Engineer: The target is a DUF503 domain-containing protein from Coprothermobacter, and the binder is a nanobody.

Target sequence: MFVGSLRLKLLINGSRTLKDKRQVVRSILDTVRSRRNVAAAEVGSLDNTSVAELGFATVNGQMNKVRESVDWIVNFIQDNYDLEILEQEITVY

Starting design: QVQLVESGGGLVQAGGSLRLSCAASGSLSNMYAAGWYRQAPGKQRELVAAITSSGRTRYADSVKGRFTLSRDNAKNTVYLQMNSLKPEDTAVYYCNVLKGGEYWGQGTQVTVSS

Predicted starting complex, target first:
Amino acid sequence: MFVGSLRLKLLINGSRTLKDKRQVVRSILDTVRSRRNVAAAEVGSLDNTSVAELGFATVNGQMNKVRESVDWIVNFIQDNYDLEILEQEITVY
Amino acid sequence: QVQLVESGGGLVQAGGSLRLSCAASGSLSNMYAAGWYRQAPGKQRELVAAITSSGRTRYADSVKGRFTLSRDNAKNTVYLQMNSLKPEDTAVYYCNVLKGGEYWGQGTQVTVSS
Repeated sequence: MFVGSLRLKLLINGSRTLKDKRQVVRSILDTVRSRRNVAAAEVGSLDNTSVAELGFATVNGQMNKVRESVDWIVNFIQDNYDLEILEQEITVY
Repeated sequence: QVQLVESGGGLVQAGGSLRLSCAASGSLSNMYAAGWYRQAPGKQRELVAAITSSGRTRYADSVKGRFTLSRDNAKNTVYLQMNSLKPEDTAVYYCNVLKGGEYWGQGTQVTVSS
């Protein structure tokens, strides 16, 4: 059994209020959860108007499937949102 | 709520071209992304192309150089120009929009005969 953990720190382009940020965060979290078997949440920088820290976790019997899911999440976020990834931390257990 | 209407699918011979259109019932100017996915029989739905609010585009490796994604914000429409079509491009093509929620069209069949 393998568990993948991904933590991302994101700078959301054009976000000026907490409302702006939270709308983007909600879209990311809801869409990722709907497309993959992944637990997801905002885990830091909760009061920052432009920066969001997101956490994701997934489990599989195969390490390559865990890696594929984590890579997919990163690519999905970069491909579909106007933001910068400031920090990325991947841990597989 | 956003409704998406695809058009432009059909039967075409290999080497031919099709242009898919996706008309949105609401404004695309506040979307996060719009694009196209496809699903062939027995396969998972895959990204074909996407465009973000800032106009940045992404293409699947299998279609890069042959397909072009564009949008017309005045018409609230996203286009996929498909050139040099191959039998492997045969699939149902779905329009997708991310705007507050995720929205899908009903799909349009593209069939490429050899």

How does the nanobody sit?

Analyst: Numbering each chain sequentially, with no antibody scheme, CDR1 rests Y32 against target V24, S27 and Y81, and A33 against target N80. In CDR2, T52, S54, R56 and R58 engage the target from Q78 to D82, where a helix gives way to a loop. CDR3 places L98 on target F76, N80 and Y81, while its E102 and framework Y37 hold target R35. Every structure here, and every gain, loss or tie, is a computational estimate rather than a measurement.

Engineer: Each step mutates the best binder so far, the template. Consider E102->I, replacing a glutamate that forms a salt bridge with target R35. Does it raise, lower, or preserve predicted binding?

Analyst: It lowers it sharply, and no reliable pose emerges. Isoleucine cannot pair with the arginine's positive charge, which probably explains the loss.

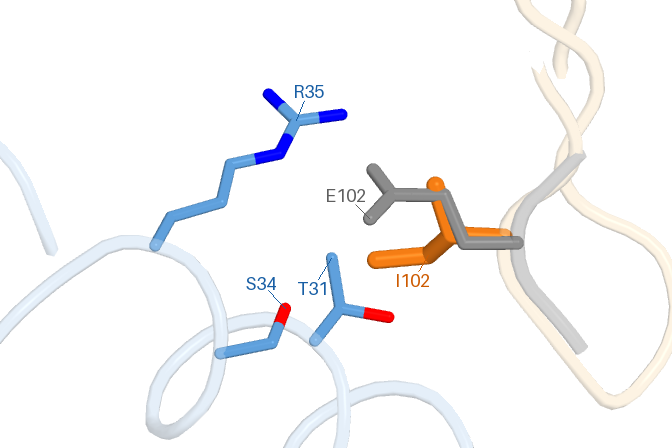
E102->I laid onto the template's pose near target T31, S34 and R35, with the old side chain gray, the new one orange and target residues blue. These views use one predicted model apiece and draw its polar contacts as dashes; the description keeps to bonds found in a majority of the models.

Engineer: Binder A33 lies against target N80. How does A33->S compare with the template in predicted affinity?

Analyst: It outperforms it and becomes the template. Serine keeps the contact and adds a hydrogen bond to target N80, while binder W104 comes to rest on target R35. A small hydroxyl seems well suited to meeting the asparagine's amide without crowding it.

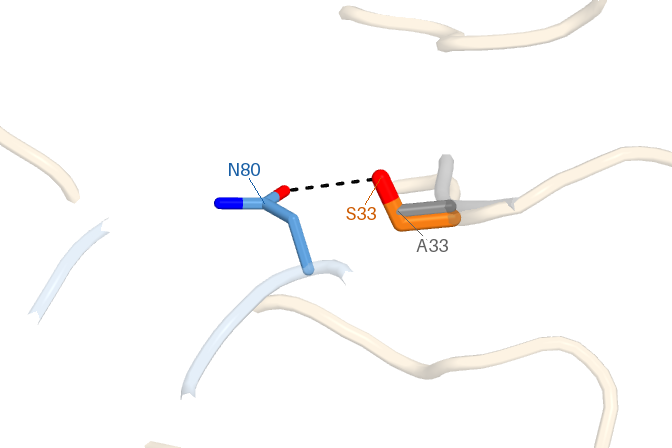
A33->S beside target N80.

Engineer: Binder Y32 covers target V24, S27 and Y81. Should I expect Y32->A to leave binding intact, or change it?

Analyst: Expect a large change for the worse. Alanine reaches only target Y81. The ring apparently spans the gap between that loop residue and the helix carrying V24 and S27, which a methyl group cannot do.

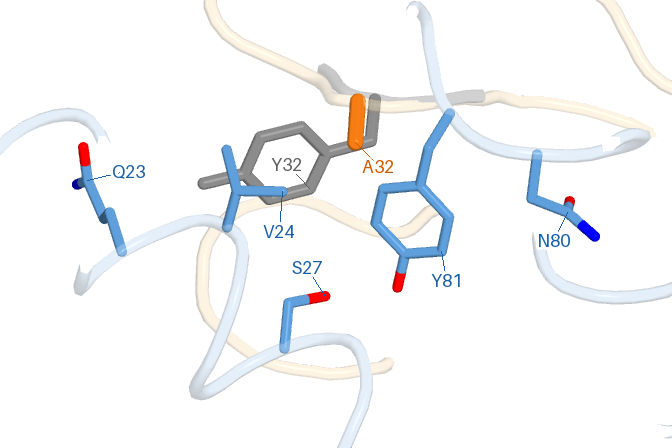
Y32->A with target Q23, V24, S27, N80 and Y81.

Engineer: Y32->F/L98->I changes that same tyrosine and the leucine lying on target F76, N80 and Y81. Would it make the binder better?

Analyst: Probably, yes, and both mutations enter the template. Each keeps its partners, and F32 adds target Q23. Binder G100 gains a backbone hydrogen bond to target S27 and binder E102 meets target T31, though binder N96 loses a hydrogen bond to target R35. The nonpolar surfaces may fit more closely, but neither mutation can be credited alone.

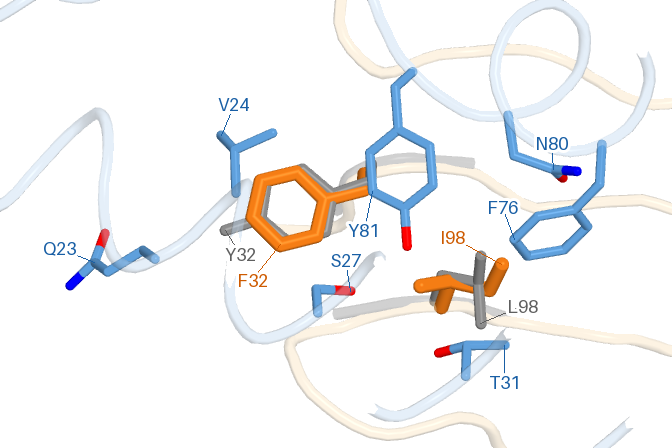
Y32->F/L98->I among target Q23, V24, S27, F76, N80 and Y81.

Engineer: Binder S33 hydrogen-bonds to target N80, and binder S54 bonds to target D82 through both backbone and side chain. Would S33->P/S54->V be a stronger or a weaker candidate?

Analyst: Much weaker, by prediction, with no dependable placement on the target. Both hydroxyls disappear and proline constrains the backbone, so lost hydrogen bonds or a distorted loop could be responsible.

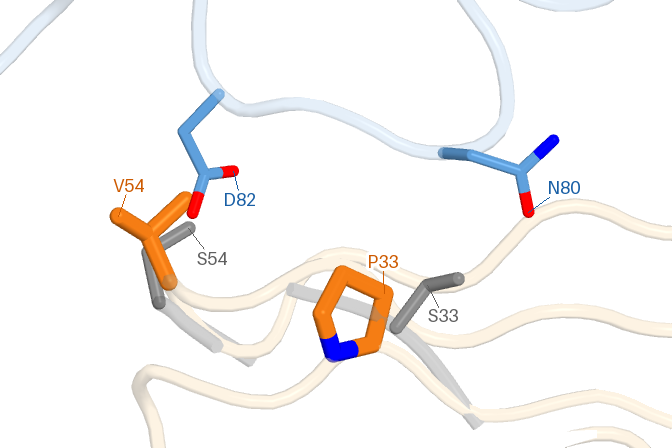
S33->P/S54->V laid onto the template's pose, with target N80 and D82.

Engineer: Binder S53 hydrogen-bonds to target D82, and binder R58 forms a salt bridge with target D79. How does S53->H/R58->Y alter the interaction?

Analyst: The modelled interaction is greatly diminished, and the pose is uncertain. Histidine may be too bulky beside the aspartate, and tyrosine gives up a charge pair, but their effects cannot be separated.

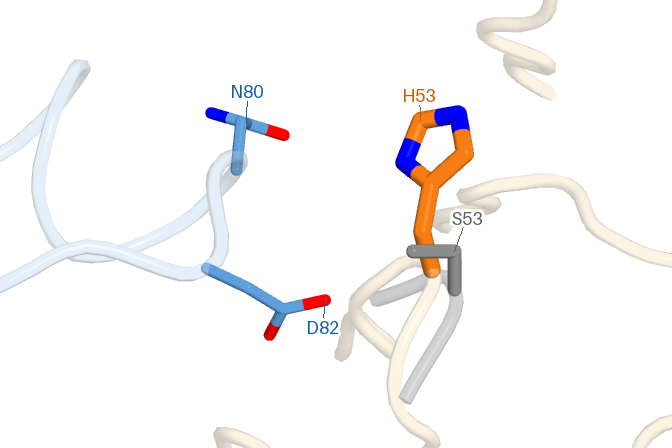
S53->H laid onto the template's pose, near target N80 and D82.

Engineer: Consider R58->N/E102->D. The arginine pairs with target D79, while the glutamate touches target T31 and pairs with R35. Does predicted binding rise, fall, or hold?

Analyst: It rises, and the template takes both mutations. D102 keeps the glutamate's contacts, whereas N58 only grazes target D79. Binder N96 regains its bond to target R35, while binder Y37 stops packing against that arginine and binder G100 loses its bond to target S27. The shorter acid might hold the arginine in a better position, though this step alone cannot assign the gain.

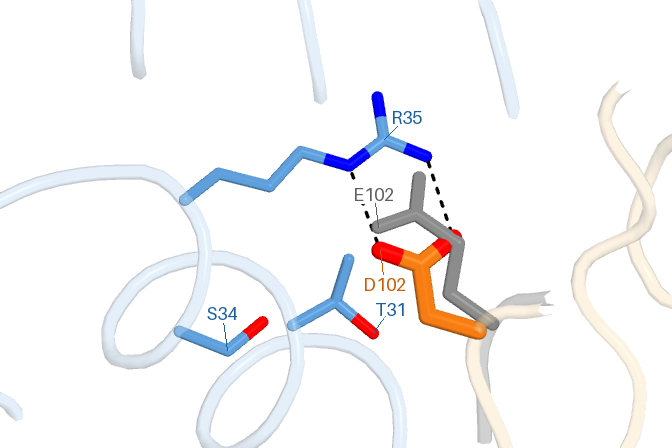
E102->D with target T31, S34 and R35.

Engineer: Binder T52 lies against target N80, Y81 and D82, and both it and binder S54 hydrogen-bond to D82. How does T52->H/S54->A compare with the template?

Analyst: It falls short in predicted affinity. H52 touches the same three residues and A54 touches target D82, but their hydrogen bonds are gone. Binder L47 also leaves target D79, and binder R56 loses its bond to the backbone of target Y81. The aspartate seems to need well-placed hydrogen-bond donors, with simple contact a poor substitute.

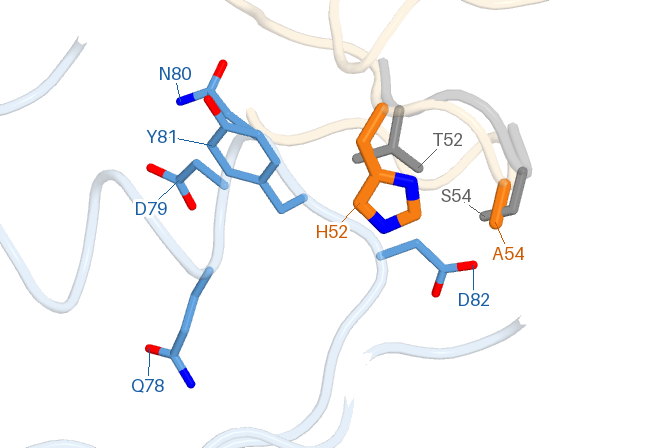
T52->H/S54->A along target Q78 to D82.

Engineer: Binder F32 covers target Q23, V24, S27 and Y81, and binder D102 meets target T31 and R35. Should I expect F32->D/D102->S to leave binding intact?

Analyst: Expect it to become far worse, with no trustworthy pose. A charge replaces the ring on a partly nonpolar patch, and target R35 loses its acidic partner. Either could be costly.

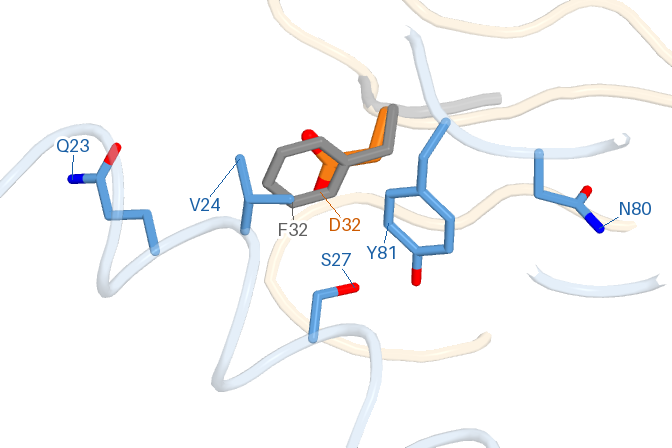
F32->D laid onto the template's pose, facing target Q23, V24, S27 and Y81.

Engineer: Would F32->W, changing the ring that sits on target Q23, V24, S27 and Y81, make the binder better?

Analyst: Probably not; the prediction is worse. Tryptophan touches the same four residues, so the contacts do not explain the drop. Its larger ring may fit less comfortably.

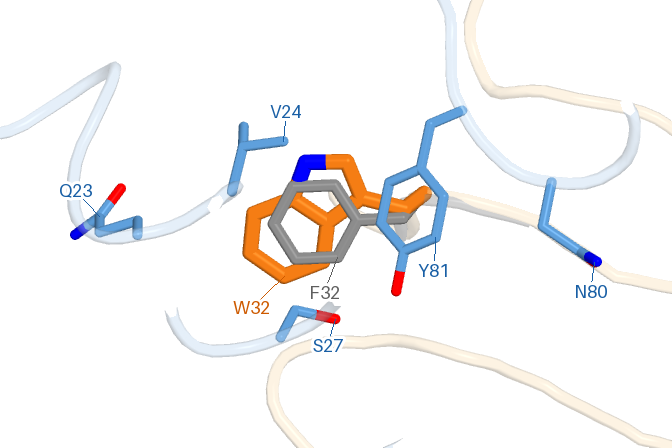
F32->W with target Q23, V24, S27, N80 and Y81.

Engineer: At that same four-residue patch, would F32->N give a stronger or a weaker candidate?

Analyst: Weaker, the prediction suggests. Asparagine retains only target Y81. Binder I98 gains contact with Y81 too, and binder G100 bonds to target S27 again, but these apparently cannot replace the ring's broad coverage of the helix.

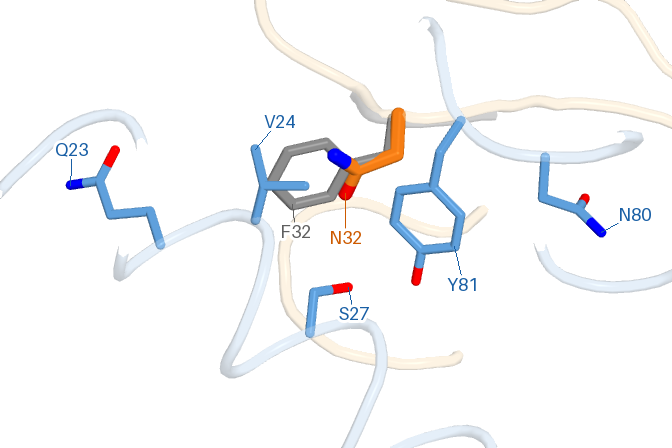
F32->N beside target Q23, V24, S27, N80 and Y81.

Engineer: Binder N58 hardly reaches target D79. State how N58->R alters the interaction.

Analyst: Its predicted strength is essentially unaltered, so the template keeps N58. Arginine restores the packing and salt bridge with target D79, and binder S53 gains a backbone hydrogen bond to target D82. The charge pair may only just repay the cost of shedding water and fixing a flexible side chain. This reversal also points to E102->D as the source of the earlier paired gain.

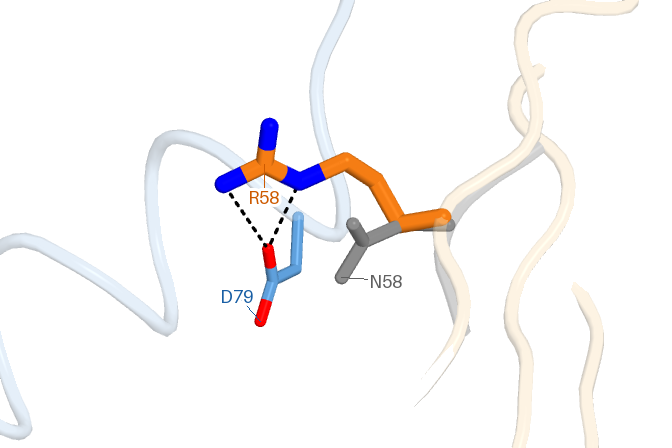
N58->R beside target D79.

Engineer: Consider S54->N/D102->Y, where the serine bonds to target D82 and the aspartate pairs with target R35. Does it raise, lower, or preserve predicted binding?

Analyst: It lowers it greatly, leaving no credible pose. Tyrosine puts a large neutral ring where the salt bridge was, and asparagine may not reproduce serine's bonding geometry. The share of each is unknown.

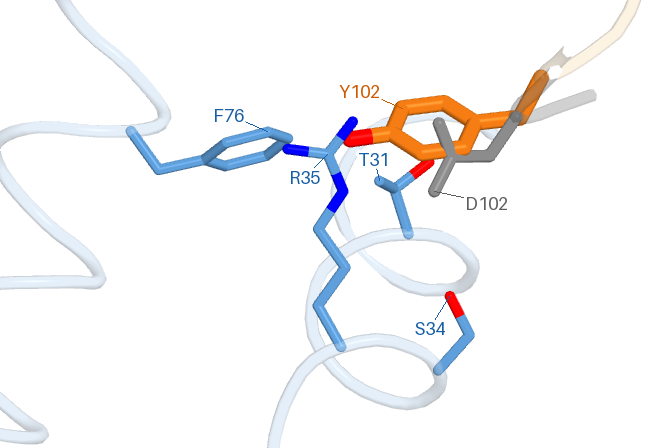
D102->Y laid onto the template's pose, near target T31, S34, R35 and F76.

Engineer: Binder R56 hydrogen-bonds to the backbone of target Q78 and Y81, and binder D102 pairs with target R35. How does R56->Q/D102->N compare with the template?

Analyst: Its predicted affinity falls far short, and its placement is unresolved. Asparagine roughly preserves aspartate's shape, which suggests that charge matters at 102. However, glutamine also shortens and neutralizes residue 56, so that reading stays tentative.

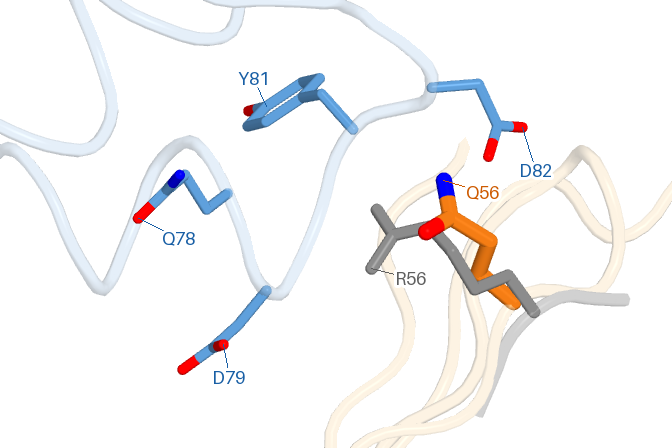
R56->Q laid onto the template's pose, with target Q78, D79, Y81 and D82.

Engineer: S54->H/R56->N replaces the serine bonded to target D82 and the arginine bonded to the nearby target backbone. Should I expect binding to stay intact, or change?

Analyst: Expect it to change, much for the worse. No convincing pose results. Histidine may crowd the target loop, while asparagine is probably too short to reach the carbonyls that arginine bridges.

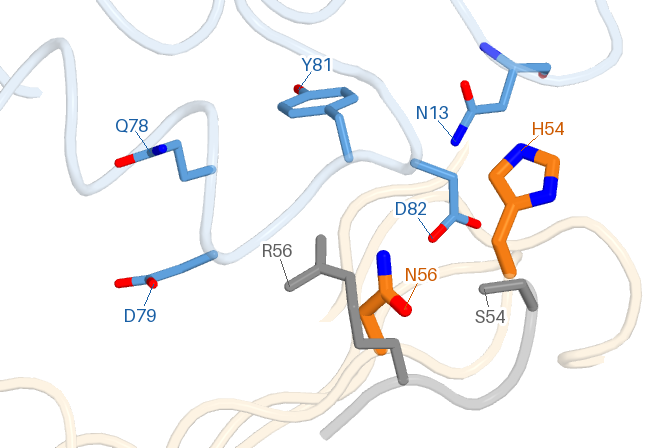
S54->H/R56->N laid onto the template's pose, near target N13, Q78, D79, Y81 and D82.

Engineer: Binder N58 just brushes target D79, and binder I98 rests on target F76 and N80. Would N58->D/I98->R make the binder better?

Analyst: Probably not; it is predicted to be far worse, without a reliable pose. D58 could repel target D79, and R98 brings a long, charged side chain to a largely nonpolar contact near target R35, itself positive.

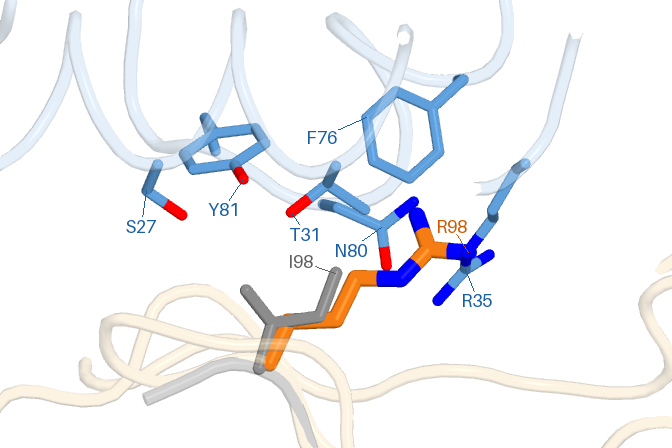
I98->R laid onto the template's pose, among target S27, T31, R35, F76, N80 and Y81.

Engineer: Binder S53 now makes only glancing contact with target D82, while binder R56 holds the backbone of target Q78 and Y81. Would S53->K/R56->T be stronger or weaker?

Analyst: Much weaker, as modelled. K53 still scarcely meets target D82 despite their opposite charges, and T56 makes no consistent target contact. The lost backbone bonds are a plausible cause, although the lysine may contribute.

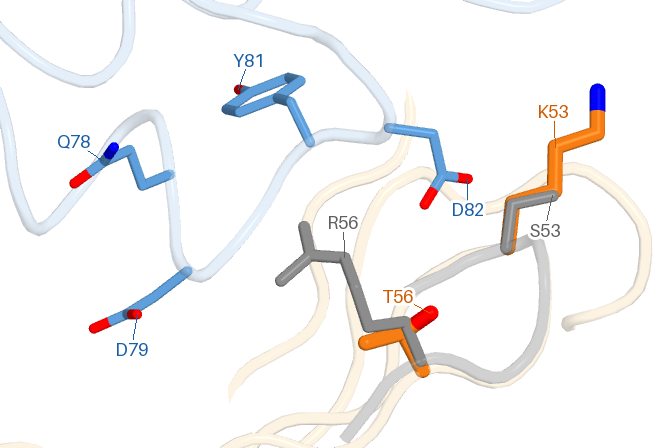
S53->K/R56->T with target Q78, D79, Y81 and D82.

Engineer: Binder N96 hydrogen-bonds to target R35, and binder D102 forms the salt bridge with it. How does N96->R/D102->T alter the interaction?

Analyst: The computed interaction is severely diminished, and no pose can be trusted. Removing the acid while adding a positive charge probably makes this region inhospitable to the target's arginine.

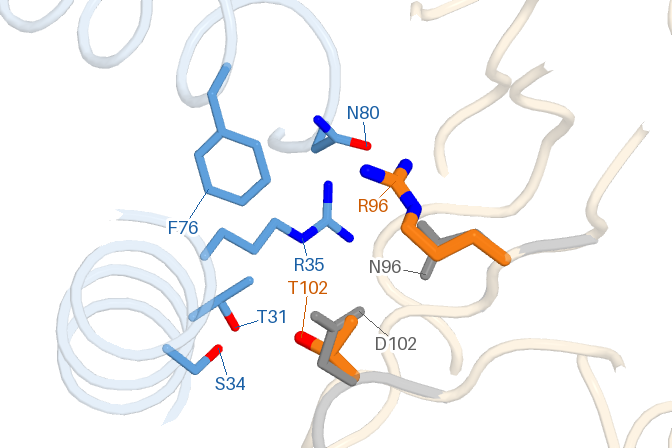
N96->R/D102->T laid onto the template's pose, near target T31, S34, R35, F76 and N80.

Engineer: Which design comes out best overall?

Analyst: The template carrying Y32->F/A33->S/R58->N/L98->I/E102->D. It is predicted to bind far better than the starting design, and its interface is modelled with confidence.

Final sequence: QVQLVESGGGLVQAGGSLRLSCAASGSLSNMFSAGWYRQAPGKQRELVAAITSSGRTNYADSVKGRFTLSRDNAKNTVYLQMNSLKPEDTAVYYCNVIKGGDYWGQGTQVTVSS

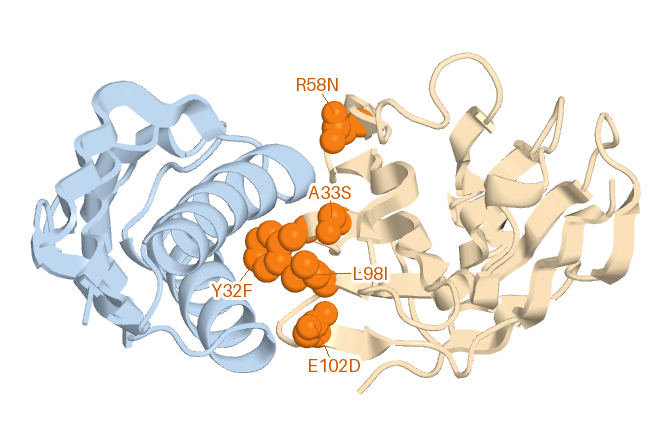
The whole final complex, with the target pale blue, the binder pale orange and side chains that differ from the start as orange spheres.

Engineer: What does this target want from a binder?

Analyst: The predictions favor nonpolar packing flanked by specific polar contacts. At binder position 32, phenylalanine covers target Q23, V24, S27 and Y81, and both tryptophan and small side chains fare worse than a single ring. Isoleucine at 98 suits target F76 and N80, though its benefit is seen only together with F32. Serine at 33 supplies a small hydrogen-bonding partner for target N80.

Target R35 favors an acid at binder 102, apparently aspartate over glutamate, with binder Y37, N96 and W104 around it. Target D82 favors the small hydroxyl residues T52 and S54 of the binder, while binder R56 reaches the backbone of target Q78 and Y81. Binder position 58 accepts asparagine or arginine about equally, so a visible salt bridge need not improve predicted binding.

The predictions argue against removing the acid at 102, adding positive charge near target R35, putting bulky side chains at binder 52 to 54, or shortening binder R56. Most of that evidence comes from paired mutations, so it speaks more firmly about each region than about any single residue.